# Exploring a nanobody interface with arsenate reductase

The target is a bacterial arsenate reductase: MSWKSEADTIKELSPKHILFLCVANSARSQMAEGIARKLAPKGTIISSAGSRPSKVNPHSVDVLQEIGIDISSHISKSVDSVDPQGVDIVITLCAEEVCPVFWGSAKLFHWGLPDPTSELDSFRAVRDELLKRLIYLFRK

The starting binder is a nanobody (VHH) of 114 residues: DVQLQESGGGLVQAGGSLRLSCAASGSILDFYFMGWWRQAPGKEREFVARIDEDGDTALADSVKGRFTISIDSAENTLALQMNRLKPEDTAVYYCFAILDELYWGQGTQVTVSS

Predicted starting complex, target first:
């Protein structure tokens, strides 16, 4: 491990652009993007993408709205559409699948989280884990 | 572990007002943000309001202009001022707070009669 030691490393790098990746860019990486945009220092670029993009899952929108974070305008998009120039940090969220390869000089970290099931509580569990990690990452 | 305790709920006639408070066991100035959500029987959770550590607020469209969220740092409480209450506002109201993770209280019942 640990994700905490990786978060400490990321803090030391003072990144300007963090990219969250998963397969579908519908749940894990979308929730991560929403939370990180709320917590990150002003001026930090936060984005997300997937290797096989689909649609933002309505449960992702619902569980973030429960704590007042609005991702209703987010779009699922391909990792291939992301300009690798300027991306400092990539955090992959895939637990069980091969994560996409990202070109460029970005430093890669792996925070594998289970893909949520169709149950709303499963999305809440992923949201709460992402909150814990991202709070730790962005706290001074 | 953070403890949150809501108070101020009760029965009120439509058009009336209530003030909810949320007491926290730690300093509320340390939280990233605090807020309120509500749940009526048989309904999903509904976001009501949040206030950020910088004092920025957000309110659900259904309560804008009627509800105000604030922090009383001297009392170490989060408050929700609810004016012009409607029967649709009937719900259990829960305080939530984000410090190192998400915490919430046990809730306080608000009942608005017509």
């Amino acid at each position: 491990m640990s994700w905490k030691s990786e978060a400490d490393t990321i803090k030391e790098l003072s990144p300007k652009h963090i990219l969250f990746l998963c397969v579908a860019n519908s749940a894990r990486s979308q929730m991560a993007e929403g939370i990180a945009r709320k917590l990150a220092p002003k001026g930090t670029i936060i984005s997300s993408a997937g290797s096989r993009p689909s649609k933002v899952n309505p449960h992702s929108v619902d569980v973030l709205q429960e704590i007042g974070i609005d991702i209703s305008s987010h779009i699922s998009k391909s990792v291939d559409s992301v300009d690798p120039q300027g991306v400092d940090i990539v955090i992959t969220l895939c637990a069980e699948e091969v994560c996409p390869v990202f070109w460029g000089s970005a430093k890669l970290f792996h925070w594998g989280l289970p893909d949520p099931t169709s149950e709303l509580d499963s999305f809440r569990a992923v949201r709460d884990e992402l909150l814990k990690r991202l709070i730790y990452l962005f706290r001074k | 572990d953070v403890q949150l305790q809501e108070s101020g709920g009760g029965l009120v006639q439509a058009g009336g007002s209530l003030r909810l408070s949320c007491a926290a066991s730690g300093s509320i100035l340390d939280f990233y943000f605090m807020g309120w959500w509500r749940q009526a029987p048989g309904k999903e959770r509904e976001f009501v309001a949040r206030i950020d550590e910088d004092g920025d607020t957000a309110l659900a469209d259904s309560v804008k202009g009627r509800f105000t969220i604030s922090i009383d740092s001297a009392e170490n409480t989060l408050a929700l001022q609810m004016n012009r209450l409607k029967p649709e506002d009937t719900a259990v109201y829960y305080c939530f707070a984000i410090l190192d993770e998400l915490y919430w209280g046990q809730g306080t019942q608000v009942t608005v009669s017509s």

Residues are numbered sequentially along each chain, not by an antibody numbering scheme. All the structures and outcomes here are computed predictions, and none has been confirmed by experiment.

The site spans several helices of the target and a short loop. Its hydrophobic side chains include Leu39, Ile67, Ile69, Leu131 and Ile135. Around them lie charged residues, among them Lys38, Glu66, Arg124, Lys132 and Arg139.

In the starting model, the nanobody's CDR1 residues Tyr32 and Phe33 cover target Leu39, Ile135, Arg139, Lys38 and Ile69. Asp52 in CDR2 pairs with target Lys38, while Phe96 and Leu102 in CDR3 meet target Ile67. The framework contributes too, with Arg45 and Phe47 lying against the stretch from target Glu66 to Gly68.

Each variant is made from the current lead, the best design so far, and compared with it. All mutations are in the binder.

## Phe96→Leu

The first variant carries Phe96→Leu in CDR3 and comes out far behind the starting design in the prediction. Phe96 rests against target Ile67, and with leucine in its place the nanobody can no longer be positioned reliably. Leucine is hydrophobic too, but it is smaller and has no flat ring, so it may leave the space beside Ile67 poorly filled.

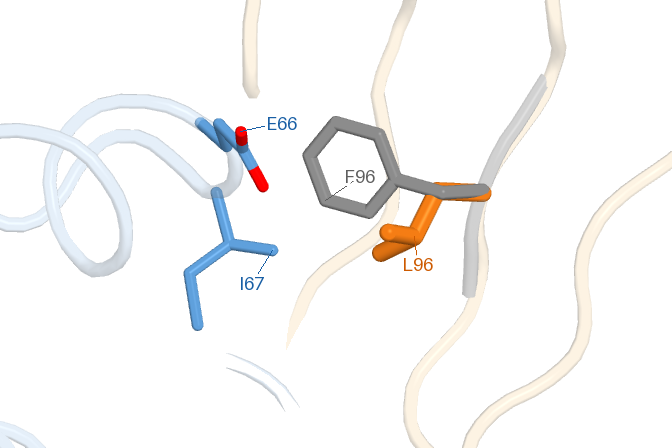
Phe96→Leu is laid onto the earlier design's pose near target Glu66 and Ile67, with the old side chain gray, the new one orange and target residues blue. Here and below, any dashes link polar atoms that lie close in one sampled model; some don't hold up in repeat predictions, and the text doesn't count them.

## Phe96→Ile

With Phe96→Ile, the prediction puts the variant far behind. The phenylalanine contact with target Ile67 gives way to an uncertain complex, leaving no new contacts to interpret. Isoleucine branches closer to the backbone than leucine does, but that change of shape apparently does not make up for the missing ring.

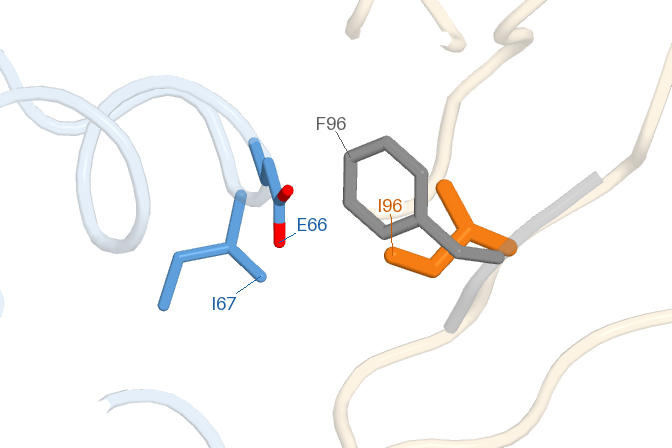
Phe96→Ile is shown beside target Glu66 and Ile67.

## Tyr32→Leu

Tyr32→Leu, in CDR1, comes out ahead in the prediction and becomes the current lead. Tyrosine touches target Leu39, Ile135 and Arg139 and forms a hydrogen bond to the Arg139 backbone. Leucine gives up Leu39 and the hydrogen bond but stays against Ile135 and Arg139.

Elsewhere, binder Glu53 gains a salt bridge with target Arg139, and binder Glu44 contacts target Leu120. A plausible reading is that the compact leucine suits Ile135 and the aliphatic stem of Arg139 while leaving the arginine's charged tip available to Glu53.

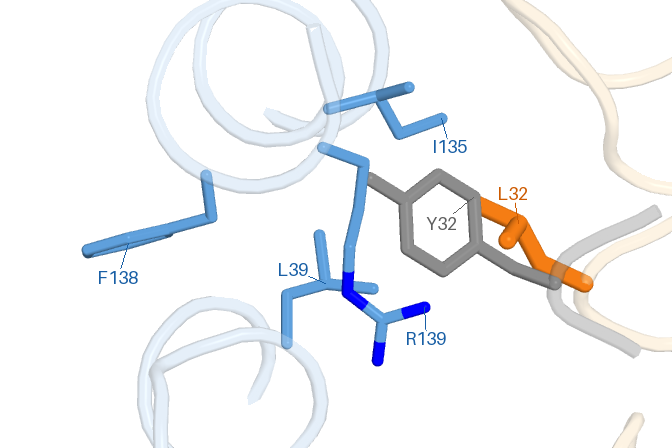
Tyr32→Leu is shown with target Leu39, Ile135, Phe138 and Arg139.

## Ala58→Leu and Asp100→Asn

Combining Ala58→Leu in CDR2 with Asp100→Asn in CDR3 gives a variant that comes out level with the current lead, so neither mutation is kept. Ala58 has no consistent partner, whereas the longer leucine reaches target Gly68. At the same time, binder Arg50 stops nestling against that glycine, so one contact may simply replace another. Residue 100 only grazes target Lys132 and Ile135, whether it is charged or neutral.

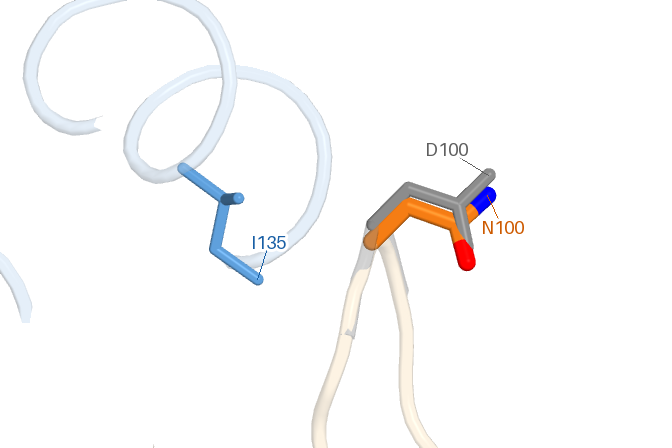
Asp100→Asn is shown near target Ile135.

## Leu32→Asp and Phe33→Leu

The CDR1 pair Leu32→Asp and Phe33→Leu falls behind in the prediction. Asp32 touches target Leu39 instead of Ile135 and Arg139, while Leu33 keeps phenylalanine's contacts with target Lys38 and Ile69. Binder Glu53 loses its bridge to Arg139, and binder Leu102 loses touch with target Ile67.

An acid might look attractive near an arginine, but Asp32 forms no salt bridge and offers little hydrophobic surface. That makes it a reasonable suspect, although this variant cannot separate the two mutations.

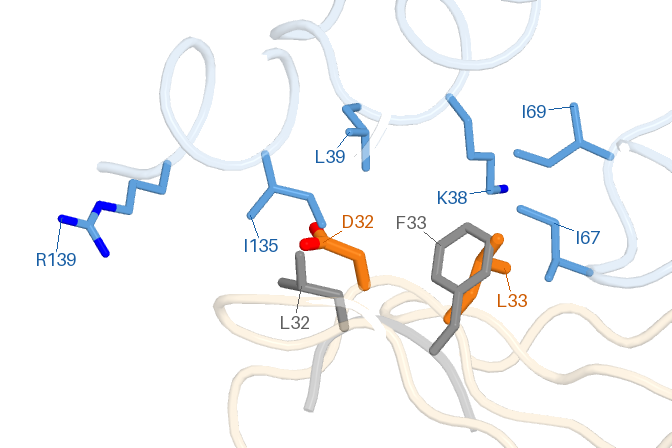
Leu32→Asp and Phe33→Leu are shown among target Lys38, Leu39, Ile67, Ile69, Ile135 and Arg139.

## Leu32→Phe

Leu32→Phe puts a ring back into this CDR1 position and comes out behind the current lead. Phenylalanine keeps target Arg139 and reaches Leu39 and Phe138, but it leaves Ile135. Binder Asp54 gains a salt bridge with target Lys42. Against that, binder Glu53, Glu44 and Leu102 lose their respective contacts with target Arg139, Leu120 and Ile67.

Both tyrosine and phenylalanine trail leucine here, which suggests that a bulky ring shifts the interface into a less favorable arrangement.

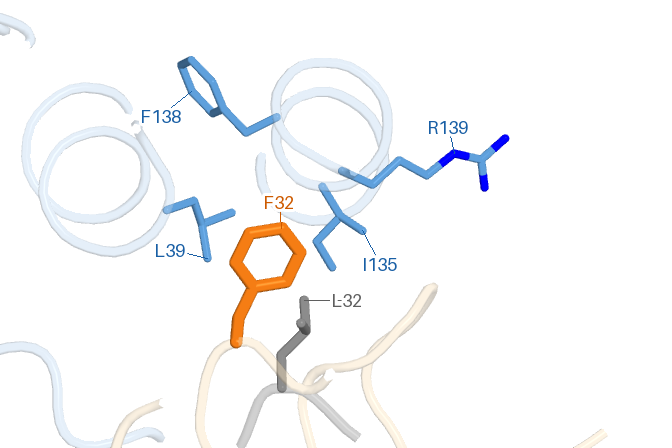
Leu32→Phe is shown with target Leu39, Ile135, Phe138 and Arg139.

## Phe96→Met

In CDR3, Phe96→Met leaves the variant far behind in the prediction. Where phenylalanine sits against target Ile67, methionine yields no dependable model of the complex. Its long, flexible side chain can often adapt to a hydrophobic space, so the result hints that this position needs the breadth or rigidity of the ring.

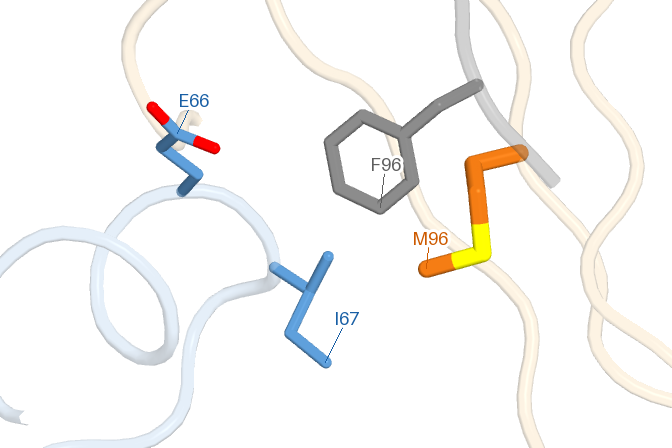
Phe96→Met is shown beside target Glu66 and Ile67.

## Asp52→Asn

The variant with Asp52→Asn in CDR2 comes out behind. Aspartate forms a salt bridge with target Lys38, while asparagine, similar in size but uncharged, finds no lasting partner. The neighboring Glu53 also loses its bridge to target Arg139, though binder Ile98 gains a contact with target Leu131. The negative charge probably helps hold CDR2 against these basic residues, especially since binder Arg50 brings its own positive charge close to Lys38.

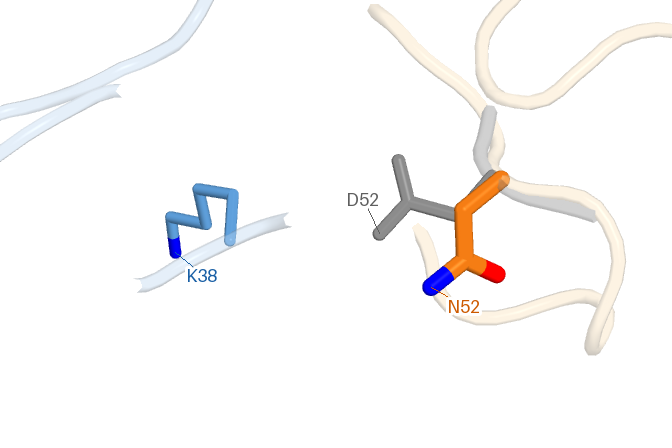
Asp52→Asn is shown next to target Lys38.

## Leu102→Tyr

The prediction places Leu102→Tyr, in CDR3, far behind the current lead. Leu102 joins Phe96 in contacting target Ile67, and the tyrosine variant settles into no trustworthy arrangement. A larger side chain with a polar tip may be hard to accommodate here, although the model cannot confirm a particular clash.

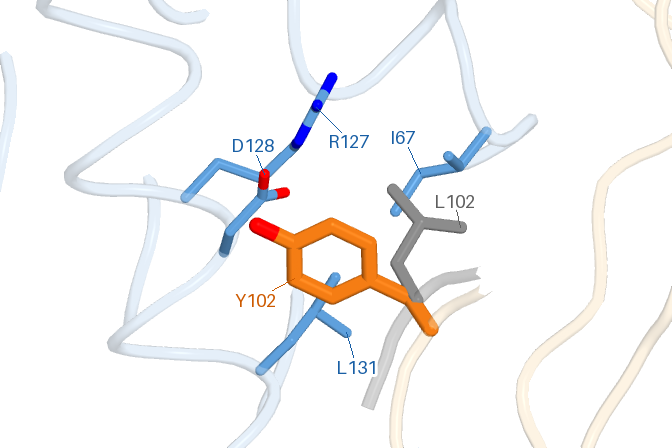
Leu102→Tyr is laid onto the earlier design's pose near target Ile67, Arg127, Asp128 and Leu131.

## Leu32→Asn

Back in CDR1, Leu32→Asn comes out behind in the prediction. Like aspartate, asparagine touches target Leu39 in place of Ile135 and Arg139. The bridge from binder Glu53 to Arg139 disappears again, while binder Ile98 picks up target Leu131. Asparagine is close to leucine in size, so this single mutation suggests that position 32 needs to be nonpolar as well as compact.

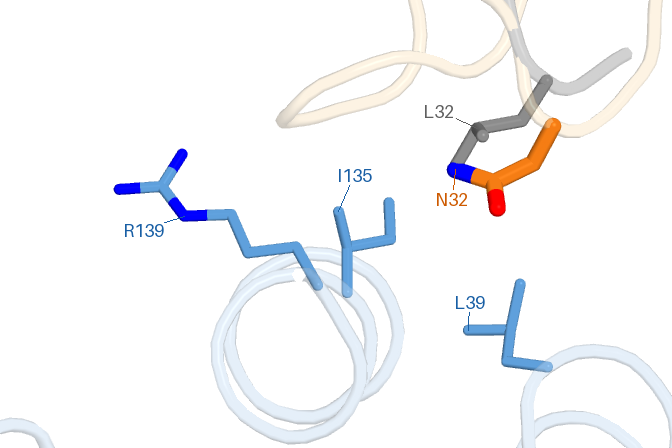
Leu32→Asn is shown with target Leu39, Ile135 and Arg139.

## Phe96→Leu with Leu32 in place

Phe96→Leu is now made in the lead that carries Leu32, and it comes out far behind. As before, replacing the CDR3 ring that meets target Ile67 leaves the nanobody's placement unresolved. The change in CDR1 does not appear to lessen the dependence on Phe96.

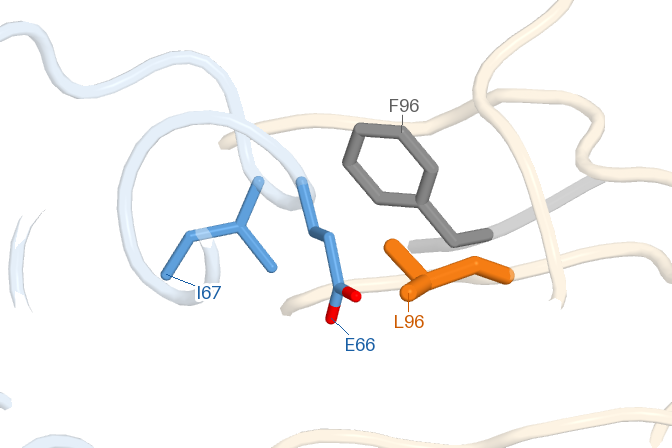
Phe96→Leu is shown alongside target Glu66 and Ile67.

## Phe33→Met and Ala58→Leu

Phe33→Met in CDR1, together with Ala58→Leu in CDR2, comes out ahead in the prediction, and both mutations pass into the current lead. Phe33 touches target Lys38 and Ile69, whereas methionine keeps only Lys38. Leu58 again reaches target Gly68, which alanine does not, as Arg50's side chain eases away from it. Binder Ile98 gains a contact with target Leu131.

A flexible methionine may lie more comfortably along the lysine's hydrocarbon stem. Leu58 brought no gain in its earlier pairing, which hints at a role for Met33, but neither mutation is tested alone and the improvement belongs to the pair.

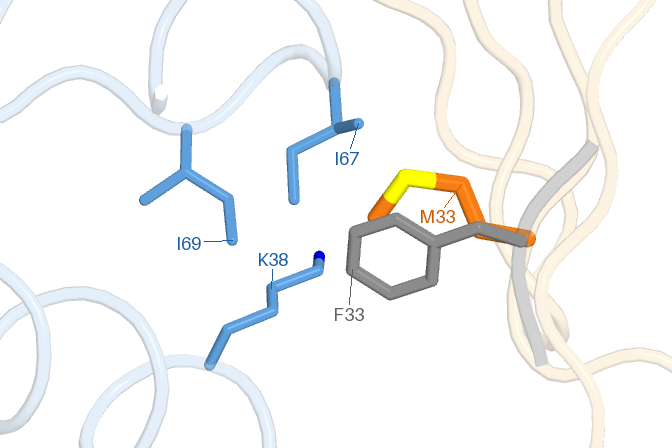
Phe33→Met is shown with target Lys38, Ile67 and Ile69.

## Asp100→Asn

On its own, Asp100→Asn in CDR3 comes out about even with the current lead and is not kept. Both side chains merely brush target Lys132, Ile135 and Lys140. Despite the nearby lysines, Asp100 forms no salt bridge, which may explain why its charge matters less than that of Asp52.

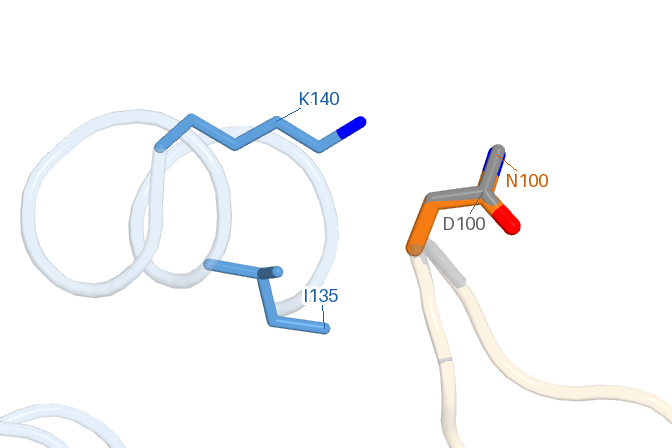
Asp100→Asn is shown near target Ile135 and Lys140.

## Asp56→Ser

The CDR2 mutation Asp56→Ser comes out ahead in the prediction and joins the current lead. Neither aspartate nor serine makes a persistent contact with the target, so direct contacts do not explain the gain. Nearby, binder Arg50 acquires a hydrogen bond to the backbone of target Ile67. Removing a neighboring negative charge may free the arginine to turn toward the target, but that is only an inference.

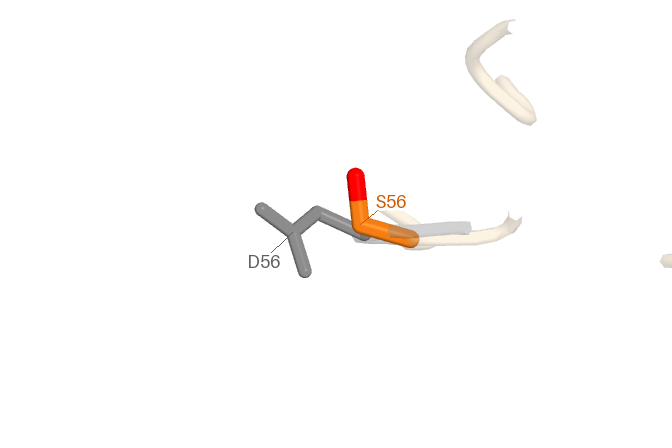
Asp56→Ser is shown with no target residue close enough to be drawn.

## Glu101→Tyr and Leu102→Glu

Making Glu101→Tyr and Leu102→Glu together in CDR3 sends the variant far behind in the prediction. In the lead, Glu101 lies against target Lys132 and Leu102 against target Ile67. With both replaced, the model offers no reliable complex. Putting a charge beside Ile67 could be costly, as could removing the acid beside Lys132, and the two effects cannot be separated.

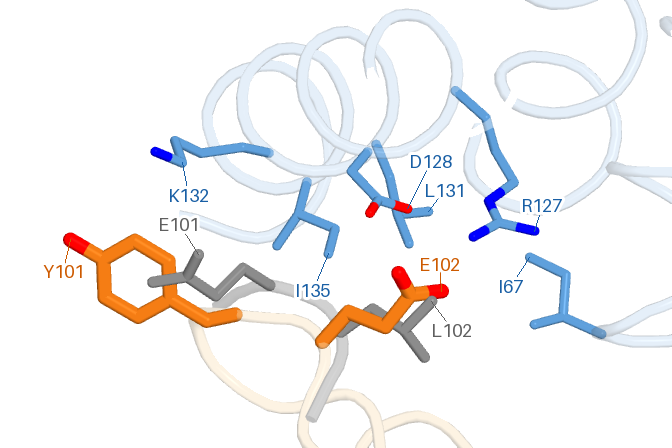
Glu101→Tyr and Leu102→Glu are laid onto the earlier design's pose near target Ile67, Arg127, Asp128, Leu131, Lys132 and Ile135.

## Leu32→Ile

Leu32→Ile in CDR1 comes out level in the prediction, so the lead retains leucine. Isoleucine makes the same contacts with target Ile135 and Arg139, and binder Ile98 adds one with target Ile67. The position seems to accept either branching pattern, provided the side chain is aliphatic and about this size.

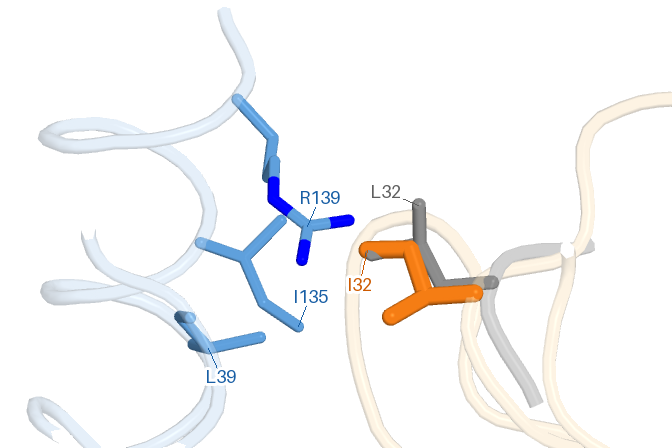
Leu32→Ile is shown with target Leu39, Ile135 and Arg139.

## Phe96→Val and Asp100→Gly

The CDR3 combination of Phe96→Val and Asp100→Gly comes out far behind. Phe96 contacts target Ile67 in the lead, while Asp100 only skims target Lys132, Ile135 and Lys140. The variant has no convincing placement on the target. Given the other replacements at position 96, the small valine is the likelier cause, though glycine could also loosen the loop.

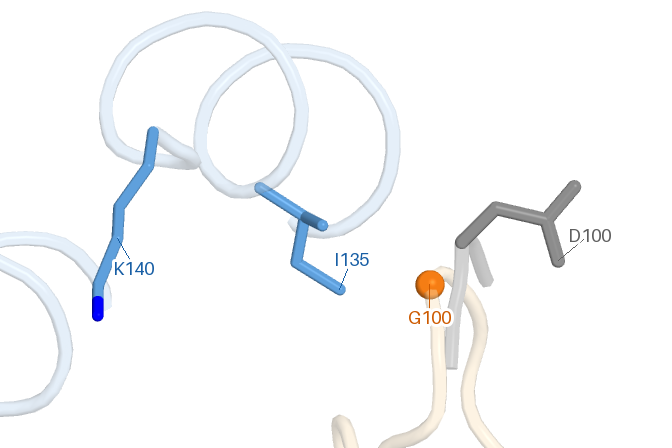
Asp100→Gly is shown near target Ile135 and Lys140.

## The resulting design

The best design carries Tyr32→Leu, Phe33→Met, Asp56→Ser and Ala58→Leu. It comes out far ahead of the starting nanobody in the prediction, and its interface is modelled with confidence.

Its sequence is: DVQLQESGGGLVQAGGSLRLSCAASGSILDFLMMGWWRQAPGKEREFVARIDEDGSTLLADSVKGRFTISIDSAENTLALQMNRLKPEDTAVYYCFAILDELYWGQGTQVTVSS

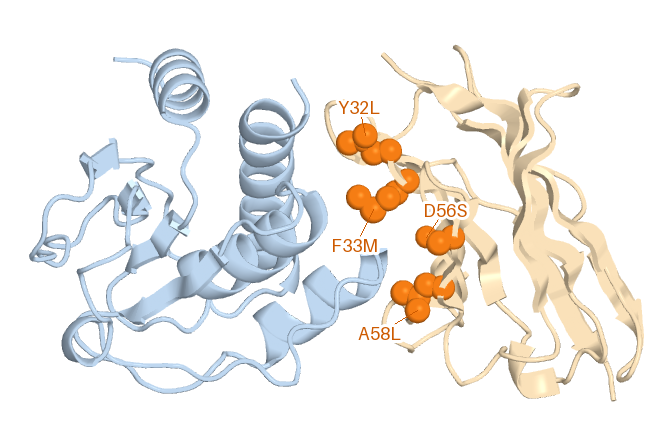
The whole final complex is shown with the target in pale blue, the binder in pale orange and the side chains that differ from the start as orange spheres.

## What this target wants from a binder

The predictions favor a closely fitted hydrophobic surface around target Ile67, supplied by binder Phe96 and Leu102 with Phe47 alongside. Phenylalanine is preferred at 96 over every replacement tried, and leucine is the safest choice at 102. Against target Ile135 and Arg139, they favor leucine or isoleucine at binder position 32.

Around these contacts, the models favor acids that pair with the target's basic residues: Asp52 with Lys38, and Glu53 with Arg139, although Glu53 itself is never mutated. Met33 against target Lys38 and Leu58 against target Gly68 are favored as a pair. Serine is preferred to aspartate at 56, possibly because it helps binder Arg50 bond to the target backbone. Position 100 accepts either aspartate or asparagine.

The changes to avoid, as far as these predictions go, are aliphatic replacements for Phe96, tyrosine at 102, the combination of Tyr101 and Glu102, aromatic or polar side chains at 32, and loss of the negative charge at 52.